Researcher: The target is a DUF4391 domain-containing protein from Clostridiaceae: MGFFEEYLVLPKSCIINARMPKKAFTDNPEFDLRKEEKSIIKEYIENIYLQYSLKPQLINIPKYEDEYIRYEEIEIIKIKITEQGKENKICDLIQKYIQYPMLIIIEFNELVKINAAIKKINKVEREKLSIEEMIYTDWINLNELTKKEKDFLRTLSINNVKTNNLFTVYEDFTNNVNSFNISKYKDVFEVKSVEDTINDIELLEKIKTIESEITTLRNNIKKESNIGAKVELNVKIKELQKKIEEIKNRLN

The starting nanobody, numbered sequentially, is: QVQLQESGGGLVEAGGSLRLSCLGSGLSISVIDMGWFRQAPGKEREFVASISWSGDSTNYADSVKGRFTISRDNAKNTVYLQMSSLKPEDTAVYYCAGSFLKDITVWGQGTQVTVSS

The two are predicted to dock like this:
């Protein structure tokens, strides 16, 4: 039983199974792709599939639109990559040019990465959506699932999300992905309200900023030859690690 | 892998009829917009006909209106182009296409239609 059948549990009526040729992106005049971006698509993507399309008529869940957001359909995309290293950039490109809410599943061997993007109606070009937020999981090994990973994947089932309209469906997808990412810094996986999850995400962004600073300092230690200067850099790292622990306590 | 396979092309006399078929293989056509395009030697590919995924909307190029009919049979995962009153000008390679996500298109390999005078 495949990943999509086991965890998403979508109706047969939503199955598309369309392979999208890479030339549909690289040669598309509507997509203003730079040379580097075309190269990423050509070299790092093995194939792109539209696995499912959640259309209101097919899933019996109404669309939603207001002044700011448009949820006409939700697309479930699978991308098989040739090697690790560019997967987040690949998600950025695909999310930018497809004008629907999307859940992207990146595959590399037994590993999967899940991506979502929160989009709003573009104020200038109202037929387009602009990305407000990009969300990625870390790699999940489907052959070695942890308890947290199993619990998280079960939350993506259509039977376990709010189905009032397609916005509530996608909002639960994004909230569950965010809750999983927050669980890396907590003892347990739990799904909180959207509001509480947003507050936790703000704390998580602070942690990520501090972690980036620590990485920079560790690289500087590698380049440093003076023992006293190395000690000073290590003291700074210890202070930053303490700040991270304080923030983690606020998440629990 | 995912393919659209055209069939039913061939040689036919002017005034005759021909039915093209486009089979989805691994691709569920019931949920995507489908169309037919054609390309004569030395010319650009041109639109012929389209049918919405629900079947509620069909469109035709002016050059084929009244002579060609597009239809779908979702149970057979197949789209058809019924061509009648064929003219030598209809000679071309006919391509099936599936369109989704607004501007992403998957193409078949094409089938030759030749109309003799």
């Amino acid at each position: 039983m495949g990943f999509f059948e086991e965890y998403l549990v979508l109706p047969k009526s939503c199955i598309i199974n369309a392979r999208m040729p890479k030339k549909a992106f690289t040669d598309n005049p509507e997509f203003d792709l730079r040379k580097e971006e075309k190269s990423i698509i050509k070299e790092y993507i093995e194939n792109i599939y539209l696995q499912y399309s959640l259309k209101p008529q097919l899933i019996n869940i109404p669309k939603y639109e207001d002044e700011y957001i448009r949820y006409e359909e939700i697309e479930i995309i699978k991308i098989k990559i040739t090697e690790q290293g560019k997967e987040n950039k690949i998600c950025d490109l695909i999310q930018k040019y497809i004008q629907y809410p999307m859940l992207i599943i990146i595959e590399f061997n037994e590993l999967v990465k899940i991506n979502a993007a929160i989009k709003k109606i573009n104020k200038v070009e109202r037929e387009k959506l602009s990305i407000e937020e990009m969300i990625y999981t870390d790699w999940i090994n489907l052959n070695e699932l942890t308890k947290k990973e199993k619990d998280f994947l079960r939350t993506l089932s259509i039977n376990n999300v709010k189905t009032n309209n397609l916005f509530t469906v996608y909002e639960d997808f994004t909230n569950n992905v965010n809750s999983f990412n927050i669980s890396k810094y907590k003892d347990v996986f739990e799904v909180k309200s959207v509001e509480d999850t947003i507050n936790d995400i703000e704390l998580l962004e602070k942690i990520k900023t501090i972690e980036s600073e620590i990485t920079t300092l560790r690289n500087n230690i590698k380049k440093e030859s003076n023992i006293g200067a190395k000690v000073e850099l290590n003291v700074k790292i210890k202070e930053l690690q303490k700040k991270i622990e304080e923030i983690k306590n606020r998440l629990n | 892998q995912v393919q659209l396979q055209e069939s039913g092309g061939g040689l036919v006399e002017a005034g005759g009829s021909l039915r093209l078929s486009c089979l989805g293989s691994g691709l569920s056509i019931s949920v995507i917009d489908m169309g037919w395009f054609r390309q004569a030697p030395g010319k650009e590919r041109e639109f012929v006909a389209s049918i919405s995924w629900s079947g509620d909307s069909t469109n035709y190029a002016d050059s084929v209106k009244g002579r060609f009919t597009i239809s779908r049979d979702n149970a057979k995962n197949t789209v058809y182009l019924q061509m009648s009153s064929l003219k030598p000008e209809d000679t071309a390679v006919y391509y099936c296409a599936g369109s989704f996500l607004k501007d992403i298109t998957v193409w078949g390999q094409g089938t030759q239609v030749t109309v003799s005078s």

Modeller: None of these binders has been made or assayed; structures and outcomes alike are predictions.

Researcher: Would the nanobody bind better or worse after L27S+I104A?

Modeller: Far worse, by prediction, with no reliable pose. In the starting design, CDR1's L27 contacts target A18, while CDR3's I104 nestles among target M20, A24, F25, F31 and I98. Both substitutions remove hydrophobic surface, so either could be responsible.

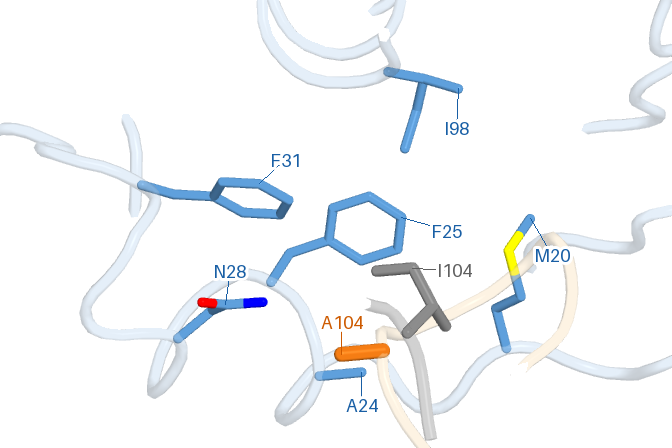
I104A overlaid on the earlier pose near target M20, F25 and F31, with the old side chain gray, the new orange and target residues blue. Dashes in these pictures mark polar contacts in a single prediction; the text goes by what most predictions agree on, which may be fewer bonds.

Researcher: Does F100W+K102S+I104R reduce affinity?

Modeller: Yes, predicted affinity falls sharply, and the placement is uncertain. Binder F100 originally meets target A18, M20 and L50, and binder K102 meets target Y100. Putting arginine's charge into I104's hydrophobic site is a plausible cause, though not an isolated one.

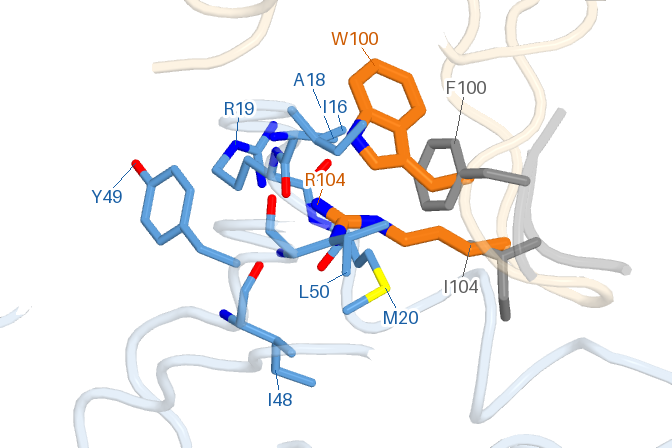
I104R+F100W overlaid on the earlier pose near target A18, M20 and L50.

Researcher: How would you characterise the impact of G26R+L27Q on the bound state?

Modeller: Its modelled stability is essentially unaltered, so the incumbent stays. Binder Q27 retains target A18 and hydrogen-bonds to target R19's backbone, while R26 loses glycine's faint contact with target N17.

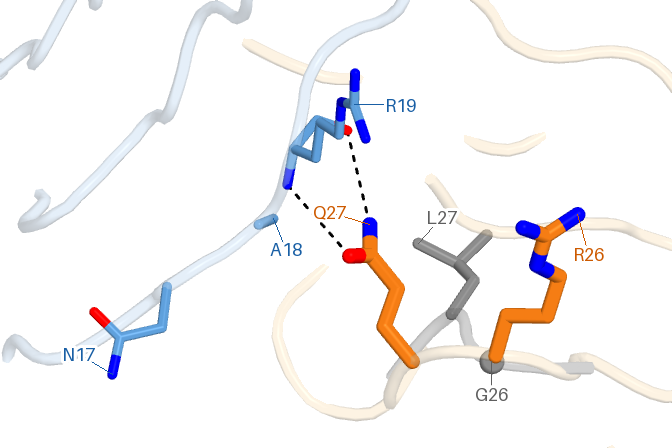
L27Q+G26R near target N17, A18 and R19, with the old binder overlaid on the new pose.

Researcher: After V31W+F100M, how well does it bind?

Modeller: About as well as before, the prediction says. Binder W31 reaches beyond target I16 to A18 and L50, while M100 gives up L50, and binder K102 approaches the similarly charged target R70. Gains and losses may cancel, and neither substitution is kept.

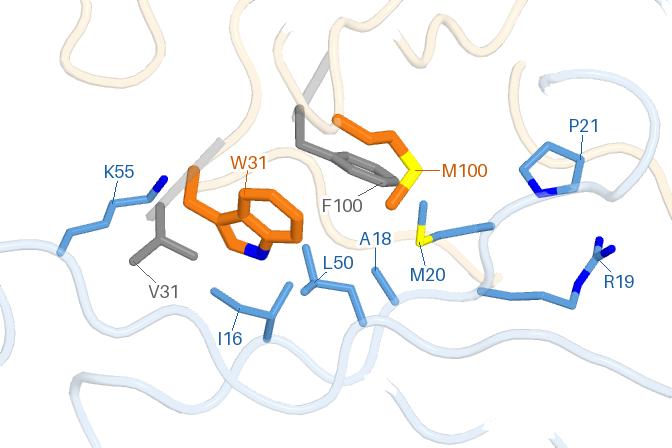
F100M+V31W beside target I16, A18, M20 and L50.

Researcher: Is the G26L+L27P candidate stronger or weaker than the incumbent?

Modeller: Neither; it is predicted to be on par and is set aside. Binder position 27 stops resting against target A18 and only grazes N17, while binder L26 brushes A18. Leucine at 27 therefore seems dispensable.

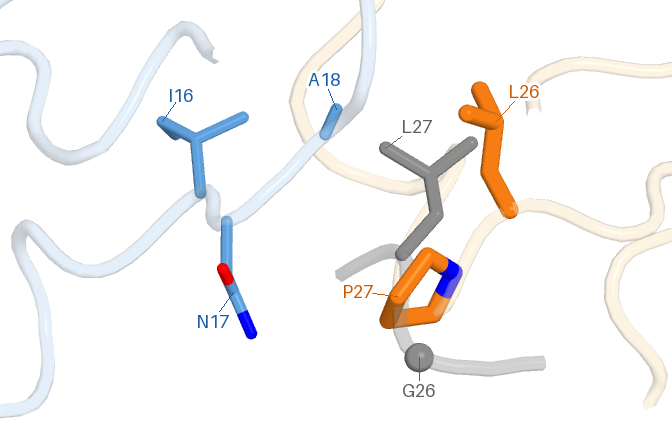
L27P+G26L beside target I16, N17 and A18.

Researcher: How does V31I+L101K+K102R change affinity?

Modeller: It is expected to lower it greatly, and no dependable pose emerges. The incumbent's L101 sits among target L50, E75, I98 and Y100. Lysine may suit that mostly nonpolar site poorly, although the two conservative substitutions could contribute.

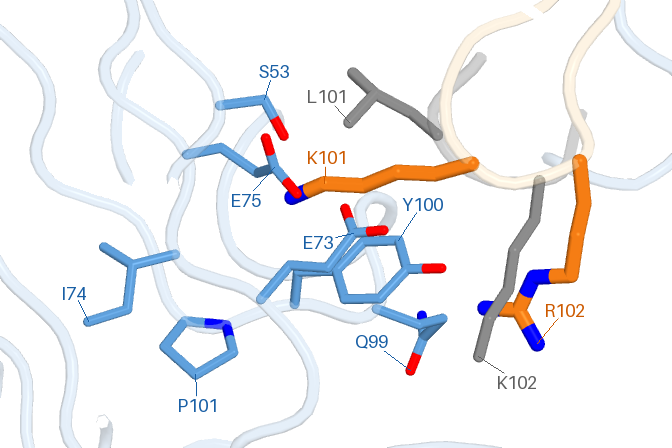
L101K+K102R overlaid on the earlier pose near target E73, E75 and Y100.

Researcher: Would binding be better or worse after L27F+L101Y+K102V?

Modeller: Much worse, according to the prediction. The original residues touch target A18, the site around L50, and Y100, respectively; their replacements cannot be placed confidently. Tyrosine may be too bulky at binder position 101, but its effect is not separable.

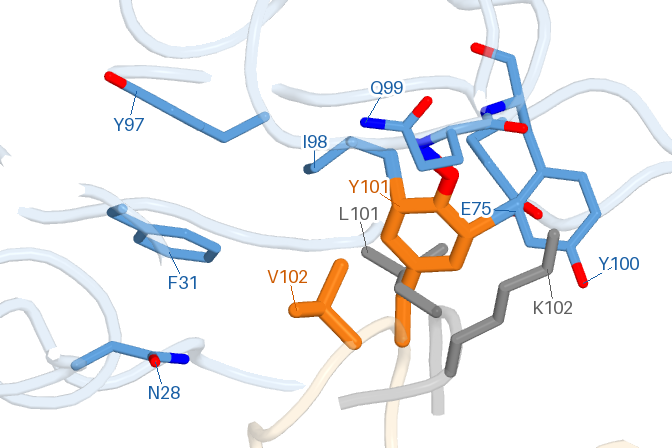
L101Y+K102V with target E75, I98 and Y100.

Researcher: Does F100L+L101G reduce affinity?

Modeller: Yes, computed affinity drops steeply, again without a trustworthy pose. Both original side chains lean on target L50, and glycine removes one entirely. Every candidate altering binder L101 so far fares badly, suggesting that leucine's size and hydrophobicity matter.

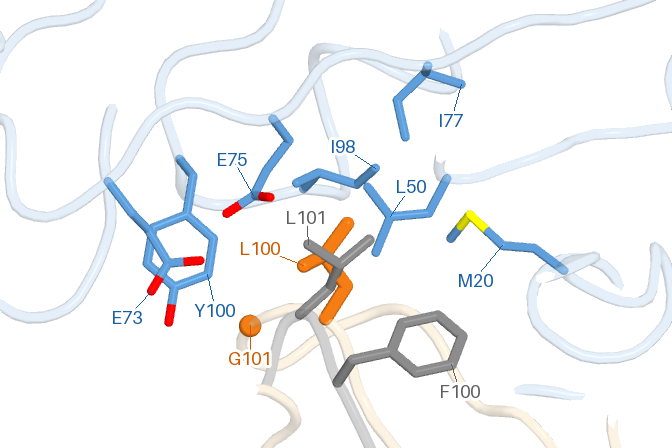
F100L+L101G with target M20, L50 and I98.

Researcher: What does W53N+D103G do to the bound state?

Modeller: It is predicted to stabilise it, and this becomes the incumbent. Binder G103 keeps the backbone hydrogen bond to target N28 but loses F31. In CDR2, N53 gives up tryptophan's contacts with target K55, Q57 and L58. Binder F100 gains target R19, while binder L101 loses target Y100. These changes, mostly losses, do not explain the improvement.

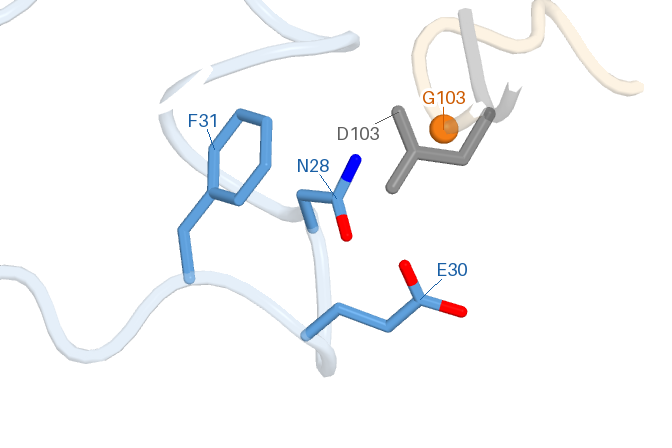
D103G beside target N28, E30 and F31.

Researcher: After V31P, how well does it bind?

Modeller: Better than before, by prediction, so proline is carried forward. It preserves valine's contact with target I16 and adds A18, while framework Q3 picks up target P21. The ring may fit this nonpolar patch while restraining CDR1.

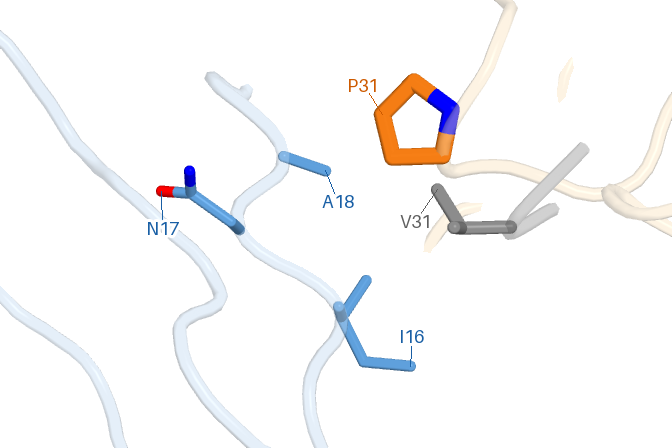
V31P beside target I16, N17 and A18.

Researcher: Is L27Y+P31V+G103D stronger or weaker than the incumbent?

Modeller: Far weaker, as modelled. Binder position 27 moves from target P21 to A18, V31 loses A18, and Q3 loses P21, although D103 keeps the backbone bond to target N28. Undoing the helpful proline probably contributes, but the other substitutions may too.

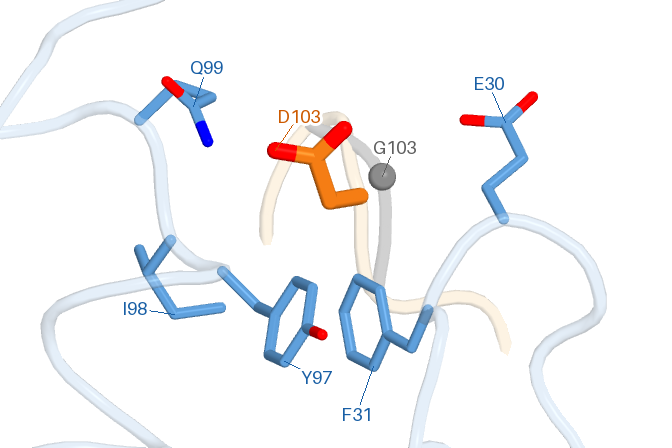
G103D with target E30, F31 and I98.

Researcher: How does S28N change affinity?

Modeller: It lowers predicted affinity, so serine stays. Neither residue at binder position 28 touches the target steadily. Elsewhere, binder I104 loses target I98, hinting at an indirect effect that the local contacts cannot explain.

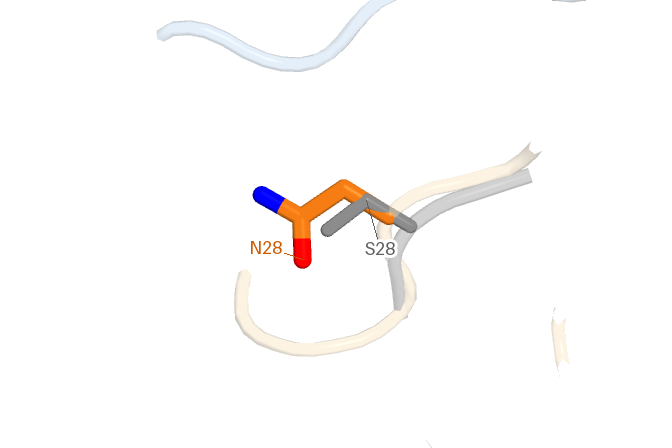
S28N in the binder, with no target residue near enough to draw.

Researcher: Would it bind better or worse after N53G+F100L?

Modeller: Better, the prediction says, and both are kept. Binder position 53 stays out of contact, while L100 retains target A18 and M20 but releases R19 and P21. The pose shifts: binder Q3 trades target P21 for A18 and R19, hydrogen-bonding to R19's backbone. Binder P31 and V106 lose target A18 and P21, respectively. The smaller leucine may permit this rearrangement, but neither substitution can take sole credit.

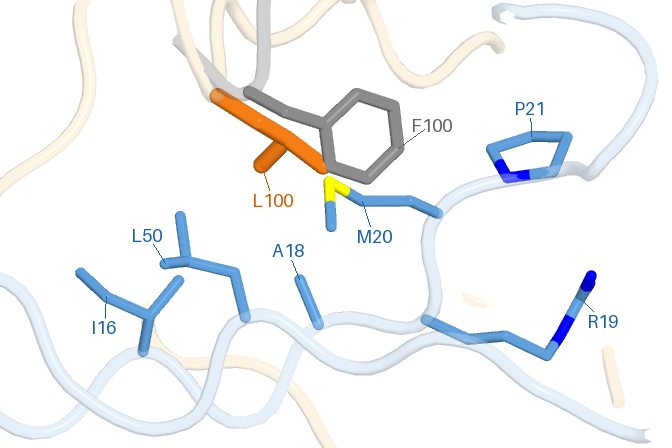
F100L beside target A18, R19, M20 and P21.

Researcher: Does S28N+G53Y+S54T reduce affinity?

Modeller: No, computed affinity seems steady, and the incumbent remains. Binder S28 now shares a backbone hydrogen bond with target I16; asparagine keeps it, bonds to target I15's backbone and lies against both residues. Binder Y53 reaches target K55 and L58, and T54 skims target Q57, but binder L100 loses target M20, perhaps offsetting those gains.

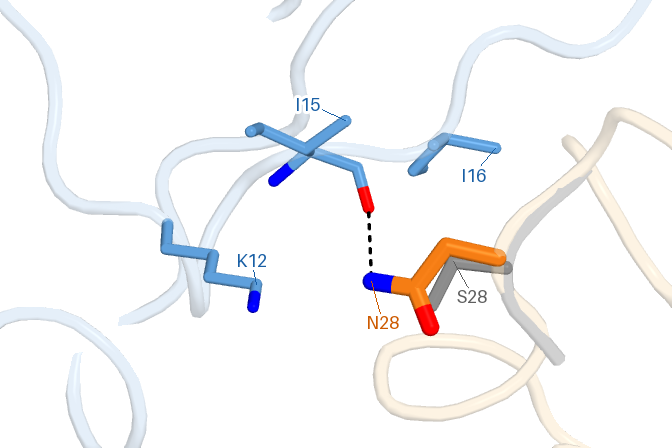
S28N beside target K12, I15 and I16.

Researcher: How would you characterise the impact of G53Y+S54T+T105E?

Modeller: The modelled bound state is stabilised, making this the incumbent. All three positions previously lack steady contacts. Now binder Y53 rests against target K55 and L58, T54 against target Q57, and E105 grazes target P21. Binder S28 gains a hydrogen bond to target I15's backbone and L101 gains target M20, though G103 loses its bond to target N28. Tyrosine's ring plausibly suits the nonpolar parts of lysine and leucine. However, the previous candidate shares the CDR2 pair, so adding E105 or retaining S28 apparently matters too.

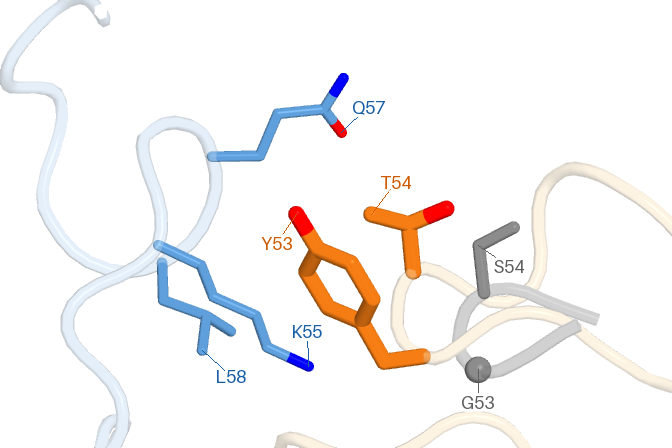
G53Y+S54T beside target K55, Q57 and L58.

Researcher: After S28N+S99K, how well does it bind?

Modeller: It is expected to bind about as before, so neither is adopted. Asparagine preserves serine's hydrogen bonds and adds packing against target I15 and I16. Binder position 99 still makes no steady contact, and G103 regains its bond to target N28. The added contacts bring no evident benefit.

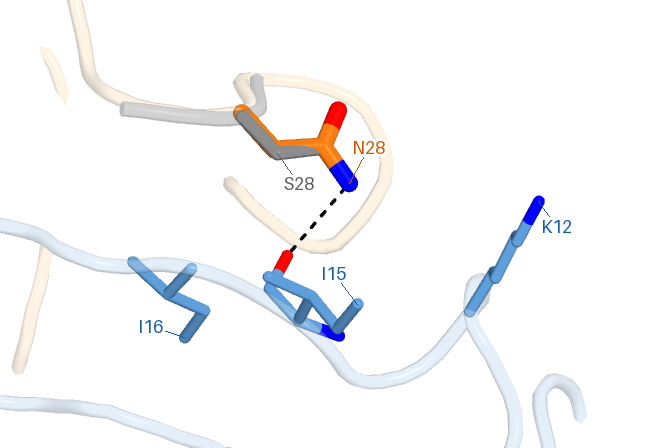
S28N with target K12, I15 and I16.

Researcher: Which design is best overall?

Modeller: The one carrying V31P+W53Y+S54T+F100L+D103G+T105E, predicted to bind far better than the start, with a confidently modelled interface: QVQLQESGGGLVEAGGSLRLSCLGSGLSISPIDMGWFRQAPGKEREFVASISYTGDSTNYADSVKGRFTISRDNAKNTVYLQMSSLKPEDTAVYYCAGSLLKGIEVWGQGTQVTVSS

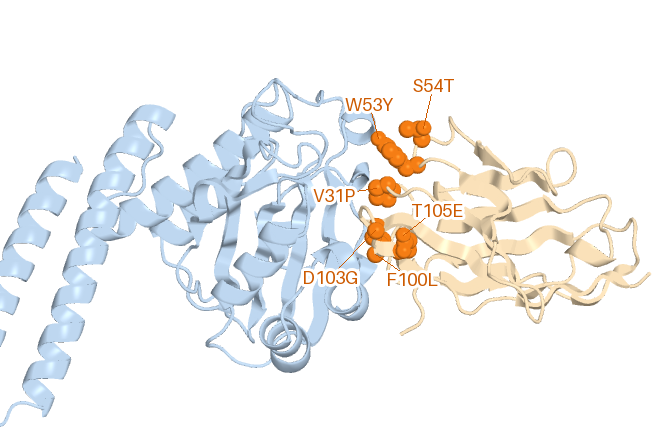
The whole final complex, with the target pale blue, the binder pale orange and side chains differing from the start as orange spheres.

Researcher: What does this target want from a binder?

Modeller: The predictions favor medium-sized hydrophobic side chains in CDR3: L100 against target A18 and M20, L101 among target M20, L50, E75, I98 and Y100, and I104 against target M20, A24 and F25.

In CDR1 they favor P31, the only individually isolated improvement, which finally contacts target C14 and I16 and makes a backbone hydrogen bond to target K55. Binder L27 and I32 cover target A18 and I16, while polar S28 and framework Q3 bond to the target backbone at I15, I16 and R19. In CDR2, aromatic Y53 and small T54 cover target K55, Q57 and L58, a pairing favored alongside E105.

They disfavor combinations that shrink or charge binder L101 or I104, or put tyrosine at 101, though none of those substitutions appears alone. Asparagine at binder position 28 offers no clear advantage, even where it adds contacts.